Biochemist: The target is a bacterial acylphosphatase: MTMQDHAAAATITVRGRVQGVGYRMFALRTARELGLVGTVRNEPDGRTVTIEVEGDRAAIETFAARCAQGPPRAHVEDCRIEWRTPTGQYRDFRIEV

The starting binder is this nanobody, numbered sequentially along its chain: QVQLVETGGGLVQPGGSLRLSCTASGFNISDHFMNWVRQAPGKGLEWLSSINGKLKMYLYADSVKGRFTISRDNAKNTLYLQMNSLQPDDTAVYFCAKEAGDSPSSGYDYWGQGTQVTVSS

This is the structural model for those sequences.
Amino acid sequence: MTMQDHAAAATITVRGRVQGVGYRMFALRTARELGLVGTVRNEPDGRTVTIEVEGDRAAIETFAARCAQGPPRAHVEDCRIEWRTPTGQYRDFRIEV
Amino acid sequence: QVQLVETGGGLVQPGGSLRLSCTASGFNISDHFMNWVRQAPGKGLEWLSSINGKLKMYLYADSVKGRFTISRDNAKNTLYLQMNSLQPDDTAVYFCAKEAGDSPSSGYDYWGQGTQVTVSS
């Protein structure tokens, strides 16, 4: 589904102890609860999770705040949010390699 | 008495760099969303970037991602904006501003006088 007037998009980059702690499942569950689409992946550096997210601007802001907290076993050192133009290409939220 | 004072503006050639500083008094910058915004001649305010030290959040507008970096020094209670690859359309008065609430886009309750950045040959 493509959202025209209120659609927004962001790349969220989370650094810290965020791999191997259930972070990607946390992101998946949270994005689906908020009606957001996109992807989440671990980066090869062992310390970074990258999220591409599209949907309602306010929902993305809420999602980003939860990503900055992370799941209980995570220790987030920083959470960077870079707003961008939506692509409209995502149909669901998925974990990617 | 909350006060924000921006410094570091000036004249720079296209492709150049500047670092802006914003020194705060009367509150602790790490506890709040702190923002950089700019106003180009004849234009409205444009939000550029935000930081919240407690939440470890760093936010960037599409127009400046990859070129501008927000940072802070808590010991000096000072906010920074590193601006690289400056172009003439970056010419503006740059303000730092304190967010009123605990969420981004909560509106600004305090800001400084601004510092002029001019990018010209």
């Amino acid at each position: 589904m493509t959202m025209q007037d209120h659609a927004a998009a962001a790349t969220i980059t989370v650094r810290g102890r965020v791999q191997g702690v259930g972070y990607r499942m946390f992101a998946l569950r949270t994005a689906r609860e908020l009606g957001l689409v996109g992807t989440v992946r671990n980066e090869p550096d062992g310390r970074t999770v990258t999220i591409e997210v599209e949907g309602d601007r306010a929902a993305i802001e809420t999602f980003a705040a939860r990503c900055a907290q992370g799941p209980p076993r995570a220790h987030v050192e920083d959470c960077r949010i870079e707003w961008r133009t939506p692509t409209g290409q995502y149909r669901d939220f998925r974990i990617e390699v | 008495q909350v006060q924000l004072v921006e410094t570091g503006g000036g004249l720079v050639q296209p492709g150049g760099s500047l670092r802006l500083s914003c020194t705060a008094s009367g509150f602790n910058i790490s506890d709040h969303f702190m923002n950089w915004v700019r106003q180009a001649p004849g234009k409205g305010l444009e939000w550029l970037s935000s930081i919240n030290g407690k939440l470890k959040m760093y936010l960037y507008a599409d127009s400046v991602k990859g070129r501008f970096t927000i940072s802070r020094d808590n010991a000096k209670n000072t906010l920074y904006l590193q601006m690289n690859s400056l172009q003439p359309d970056d010419t503006a008065v740059y303000f730092c501003a304190k967010e009123a609430g605990d969420s981004p886009s909560s509106g600004y309750d305090y800001w400084g006088q601004g510092t002029q950045v001019t990018v010209s040959s």

Structural biologist: All structures and binding changes here are computational predictions, not experimental observations.

Biochemist: The first step is K56L. The binder's K56, in CDR2, rests against target E77 and forms a backbone hydrogen bond with target C79. Would binding get stronger?

Structural biologist: No, it is predicted to weaken sharply, so the starting design stays. No reliable binding pose emerges. Leucine probably suits the acidic surroundings of E77 less well than a flexible, positive lysine.

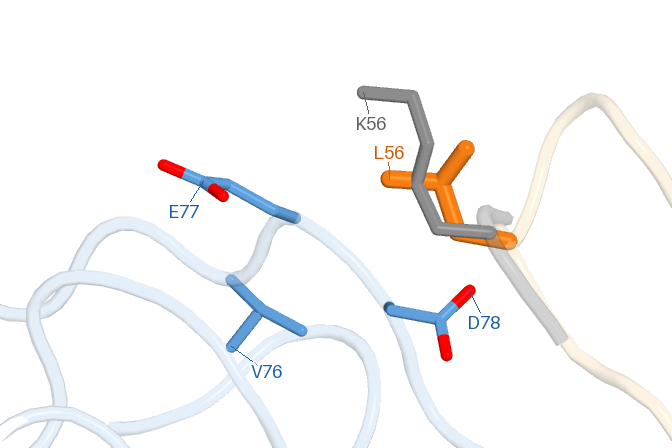
Binder edit K56L is shown with the old side chain gray, the new one orange, and target V76, E77 and D78 blue. Throughout, dashed lines are the polar contacts of just the one model drawn; the discussion ignores those that don't recur across predictions.

Biochemist: What is your verdict on S103T? This CDR3 serine makes no lasting contact with the target.

Structural biologist: Favourable; predicted binding goes up, making this the running best. Threonine makes no lasting contact either, so the contacts don't explain the gain.

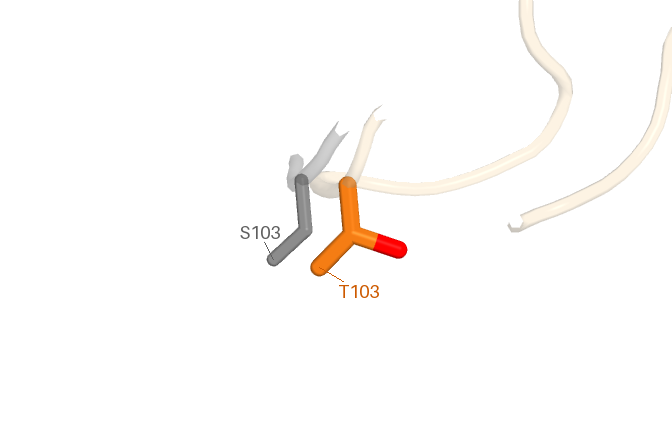
Binder edit S103T is shown with no target residue near enough to draw.

Biochemist: The binder's Y58, in CDR2, lies against target D78 and R80, with backbone hydrogen bonds to C79 and I81. Is Y58H better or worse than the running best?

Structural biologist: Worse, by prediction, so tyrosine stays. Histidine keeps the backbone bonds and hydrogen-bonds to D78, but loses the packing against D78 and R80. The new bond apparently cannot replace the larger ring's coverage.

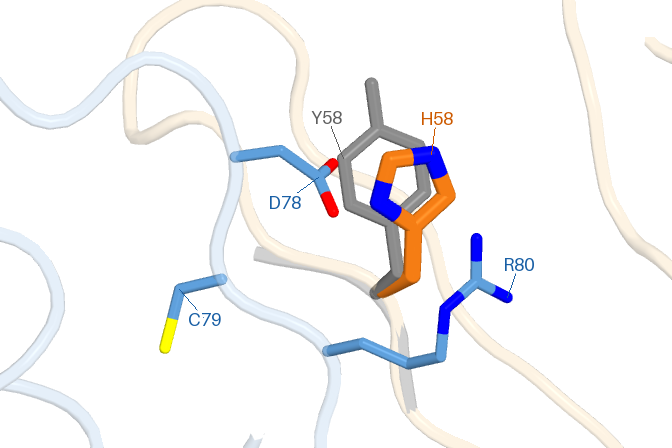
Binder edit Y58H appears beside target D78, C79 and R80.

Biochemist: N28T+H32Y+A100S+Y108F changes CDR1 and CDR3 residues that have no stable target contacts. Would it strengthen binding?

Structural biologist: No, modelled binding falls steeply, and the set is dropped. There is no dependable pose. The loops may change shape, but no single edit can be blamed.

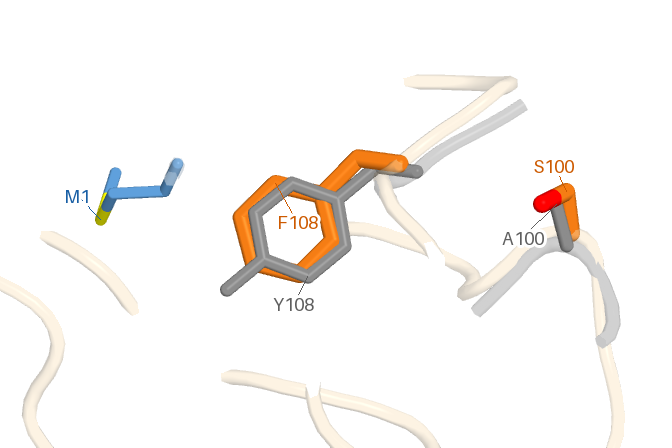
Binder edits Y108F and A100S appear with target M1.

Biochemist: The binder's M57, in CDR2, sits against A64, A65 and A68 on a target helix. How do you judge M57F?

Structural biologist: Very unfavourable; predicted binding drops greatly, so methionine stays. The binder cannot be placed with confidence. Those small alanines plausibly form a surface that accommodates a slender chain but not a rigid ring.

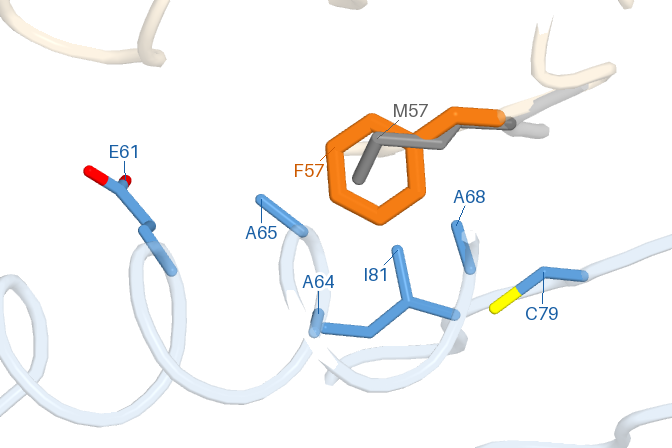
Binder edit M57F appears among target E61, A64, A65, A68, C79 and I81.

Biochemist: Does Y58R, replacing the tyrosine that lies against target D78 and R80, leave binding better or worse?

Structural biologist: Better in the prediction, and it joins the running best. Arginine keeps the backbone bonds to target C79 and I81 and forms a salt bridge with D78. That attraction seems to outweigh having the target's positive R15 and R80 nearby.

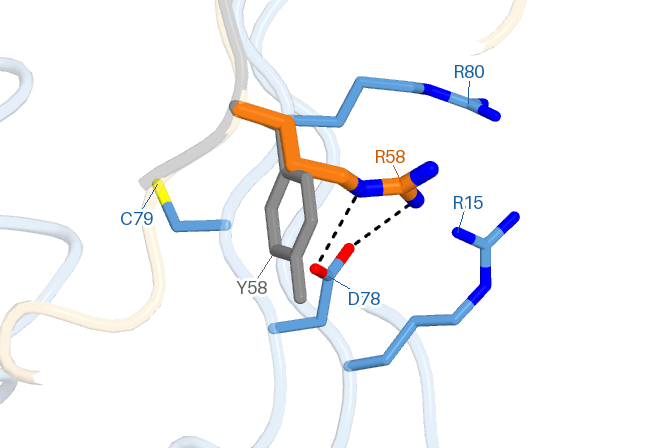
Binder edit Y58R appears beside target R15, D78, C79 and R80.

Biochemist: Would R58Y+A100S+T103E+Y108F bind more strongly? The binder's R58 pairs with target D78, while the CDR3 residues involved have no persistent contacts.

Structural biologist: No, it is expected to bind far more weakly, and is set aside. Tyrosine regains its packing on D78 and R80 and keeps the backbone bonds; the others still make no persistent contact. Losing the salt bridge probably contributes, though the CDR3 edits may too.

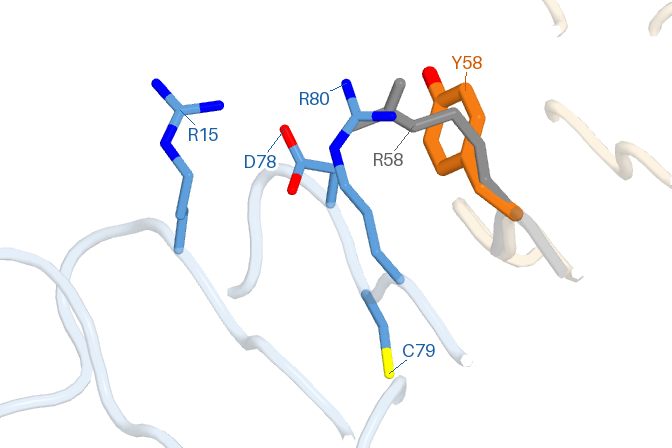
Binder edit R58Y appears with target R15, D78, C79 and R80.

Biochemist: What verdict does E99S get? This CDR3 glutamate has no steady partner on the target.

Structural biologist: Favourable; computed binding rises, and the edit is carried forward. Serine finds no partner either, and binder M57 loses a contact with target I81. The contacts leave this gain unexplained.

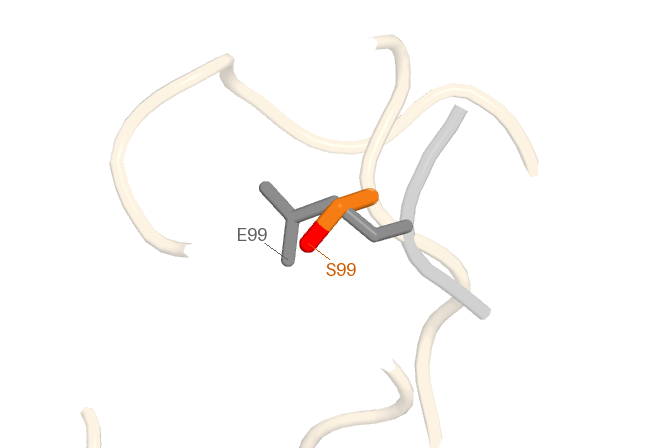
Binder edit E99S is shown with no target residue within drawing range.

Biochemist: Tell me whether H32Y does better or worse than the running best. This CDR1 histidine doesn't consistently touch the target.

Structural biologist: Neither; predicted binding looks about equal, so histidine stays. Tyrosine doesn't engage the target either, which may be why the swap matters little.

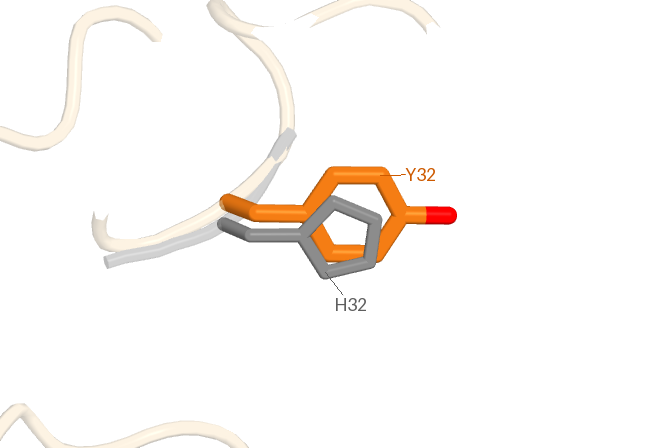
Binder edit H32Y is shown with no target residue close enough to include.

Biochemist: If the binder carried N52H+R58Y+S99R+A100S, would binding strengthen? Of these CDR2 and CDR3 residues, only R58 holds the target, through its backbone bonds and salt bridge.

Structural biologist: No, it is predicted to weaken greatly, and the running best stands. Y58 keeps the backbone bonds but trades the salt bridge for packing on target D78 and R80. The other edited residues gain no stable contacts, although binder P104 now meets target E61. The lost bridge is again a suspect, but is not isolated.

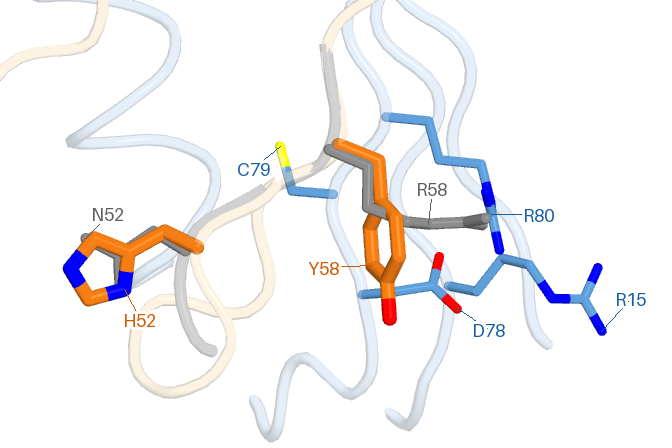
Binder edits R58Y and N52H appear with target R15, D78, C79 and R80.

Biochemist: How would you rate M57A, which shortens the side chain resting on target A64, A65 and A68?

Structural biologist: Strongly unfavourable; modelled binding plunges, so M57 is kept. No convincing pose remains. Alanine is probably too short to cover the helix. Taken with phenylalanine, that suggests the site needs a particular reach and shape.

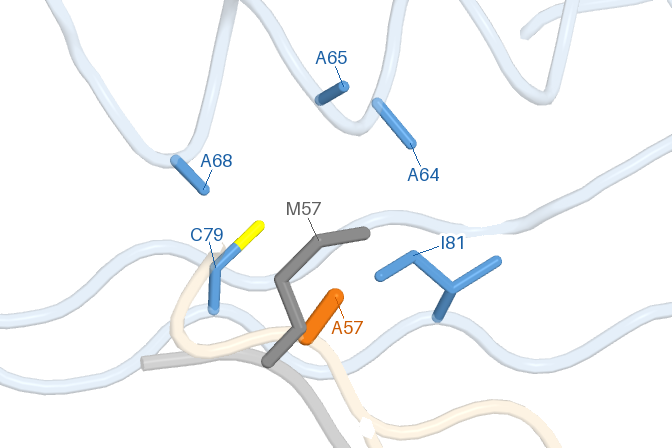
Binder edit M57A appears among target A64, A65, A68, C79 and I81.

Biochemist: Is L55I+K56H+R58D+S105R better or worse? In CDR2, L55 grazes target A68, K56 lies against E77 and R58 pairs with D78. In CDR3, S105 hydrogen-bonds to target E61.

Structural biologist: Far worse by prediction, and none of it is kept. With no trustworthy pose, the reason is conjecture. Aspartate at 58 could repel target D78, and replacing K56 and S105 could disrupt their contacts.

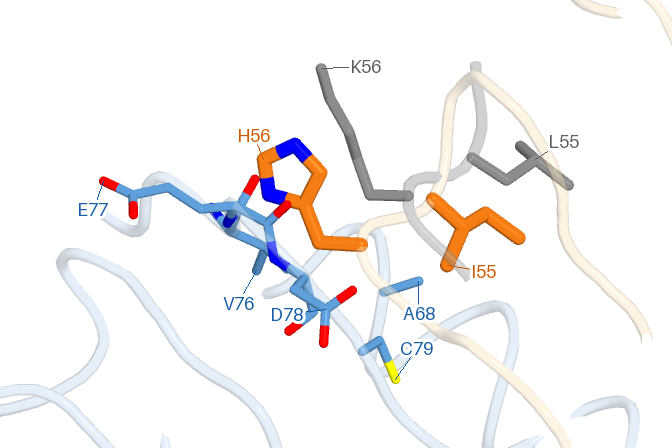
Binder edits K56H and L55I are laid onto the earlier design's pose, beside target A68, V76, E77, D78 and C79.

Biochemist: Would R58L alone, replacing the arginine paired with target D78, strengthen binding?

Structural biologist: No, predicted binding weakens, so arginine stays. Leucine touches D78 and keeps the backbone bonds, while binder K56 gains a hydrogen bond to the backbone of target V76. A nonpolar contact with aspartate is probably a poor substitute for a salt bridge.

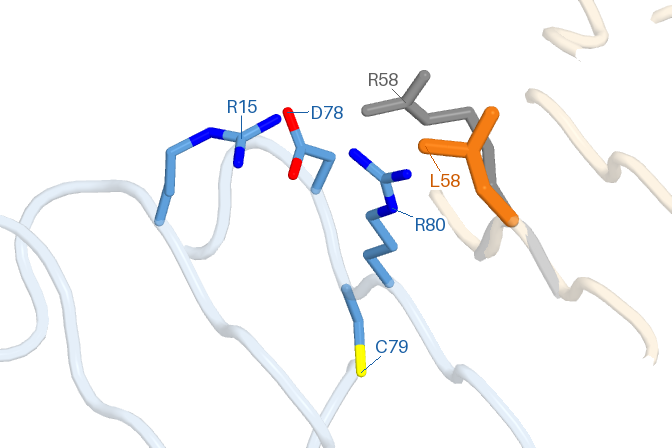
Binder edit R58L appears beside target R15, D78, C79 and R80.

Biochemist: What is the verdict on K56A, which trims the lysine lying against target E77?

Structural biologist: Unfavourable; computed binding goes down, and lysine stays. Alanine keeps the backbone bond to target C79 but loses E77, while binder L55 and M57 pick up target A65 and I81 respectively. Lysine's reach and charge probably help. Leucine fares worse than alanine, though in an earlier design, so shape may matter too.

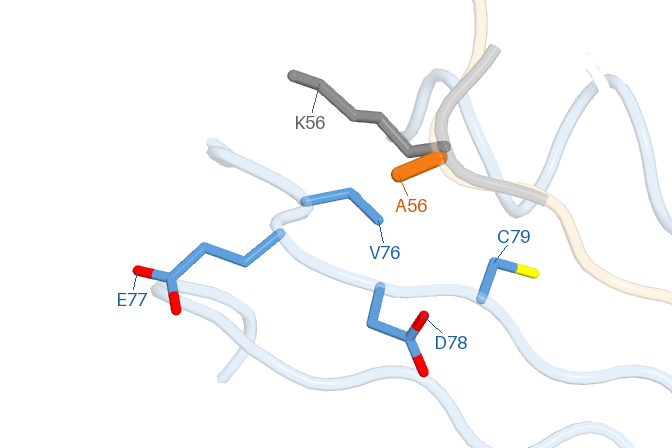
Binder edit K56A appears beside target V76, E77, D78 and C79.

Biochemist: Does M57L leave binding better or worse? The methionine still rests on target A64, A65 and A68.

Structural biologist: Much worse in the model, so the running best is unchanged. Leucine touches target A68, C79 and I81 but loses A64 and A65. Although similarly hydrophobic, its branched side chain apparently cannot follow the helix as methionine does.

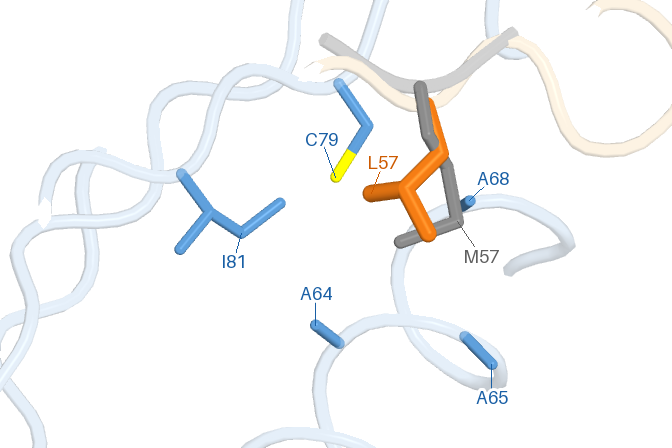
Binder edit M57L appears among target A64, A65, A68, C79 and I81.

Biochemist: Would N28T+G53E+L59Y+Y108M bind more strongly? L59, in CDR2, touches target I81; the others, spread across the CDRs, have no lasting contacts.

Structural biologist: Yes, predicted binding strengthens, and the whole set enters the running best. Y59 lies against both I81 and W83 of the target, while the others still lack lasting contacts. The aromatic ring may cover this hydrophobic patch more fully, but the gain cannot be assigned to one edit.

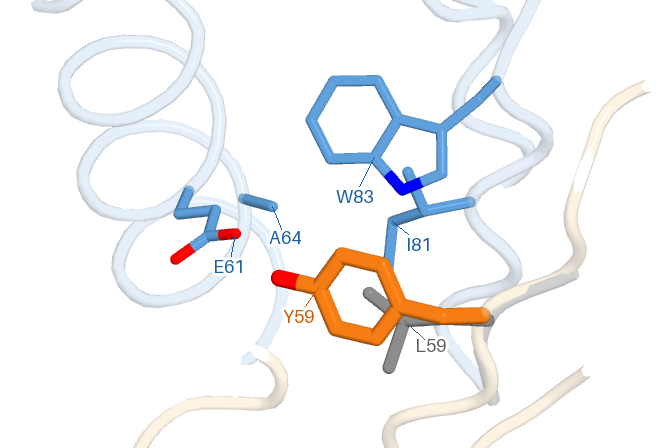
Binder edit L59Y appears with target E61, A64, I81 and W83.

Biochemist: How do you judge K56Y+R58N+Y59T+T103H? The binder's K56 meets target E77, R58 pairs with D78, Y59 covers I81 and W83, and T103 now just brushes E61.

Structural biologist: Very unfavourable; expected binding drops steeply, and the set is discarded. No reliable pose is found. Changing several interface side chains together probably removes both charge attraction and packing, though their shares are unknown.

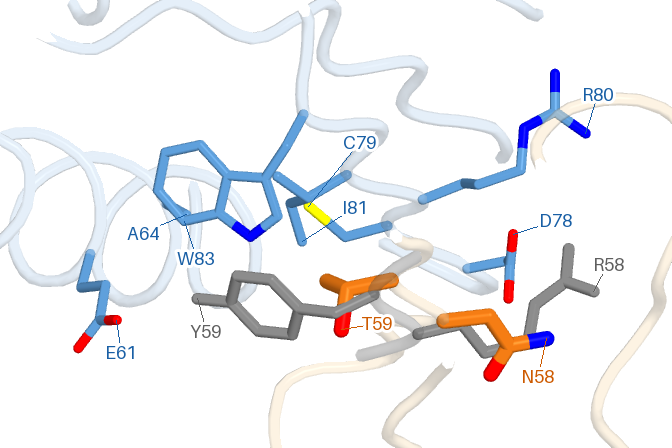
Binder edits Y59T and R58N are laid onto the earlier design's pose, with target E61, A64, D78, C79, R80, I81 and W83.

Biochemist: Which design is best overall?

Structural biologist: The one carrying N28T+G53E+Y58R+L59Y+E99S+S103T+Y108M. It is predicted to bind far better than the start, with a confidently modelled interface.

Its sequence is: QVQLVETGGGLVQPGGSLRLSCTASGFTISDHFMNWVRQAPGKGLEWLSSINEKLKMRYYADSVKGRFTISRDNAKNTLYLQMNSLQPDDTAVYFCAKSAGDTPSSGMDYWGQGTQVTVSS

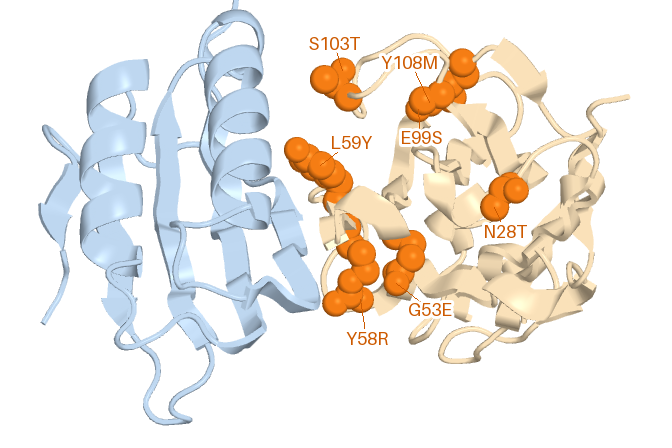
The final complex shows the target in pale blue and the binder in pale orange, with side chains that differ from the start as orange spheres.

Biochemist: What does this target want from a binder?

Structural biologist: The predictions favour backbone pairing along a target strand, with binder residues 56, 58 and 60 hydrogen-bonding to target C79, I81 and W83. They prefer long, positive side chains beside that strand's acids: lysine at 56 for target E77, and arginine at 58 for D78. Between these, they favour a flexible methionine at 57 against the target's helical alanines. Tyrosine at 59 fits target I81 and W83, though its support comes from a combined step.

Around this core, the binder's framework places W47 on target W83, Y60 on R80 and E82, D62 on R84 and K65 on E82, while binder S105 hydrogen-bonds to target E61. None of these is varied alone. The predictions also favour binder T103 and S99, for reasons the contacts don't reveal.

They disfavour leucine or alanine at 56, histidine or leucine at 58, and a shorter, branched or aromatic replacement for the methionine at 57.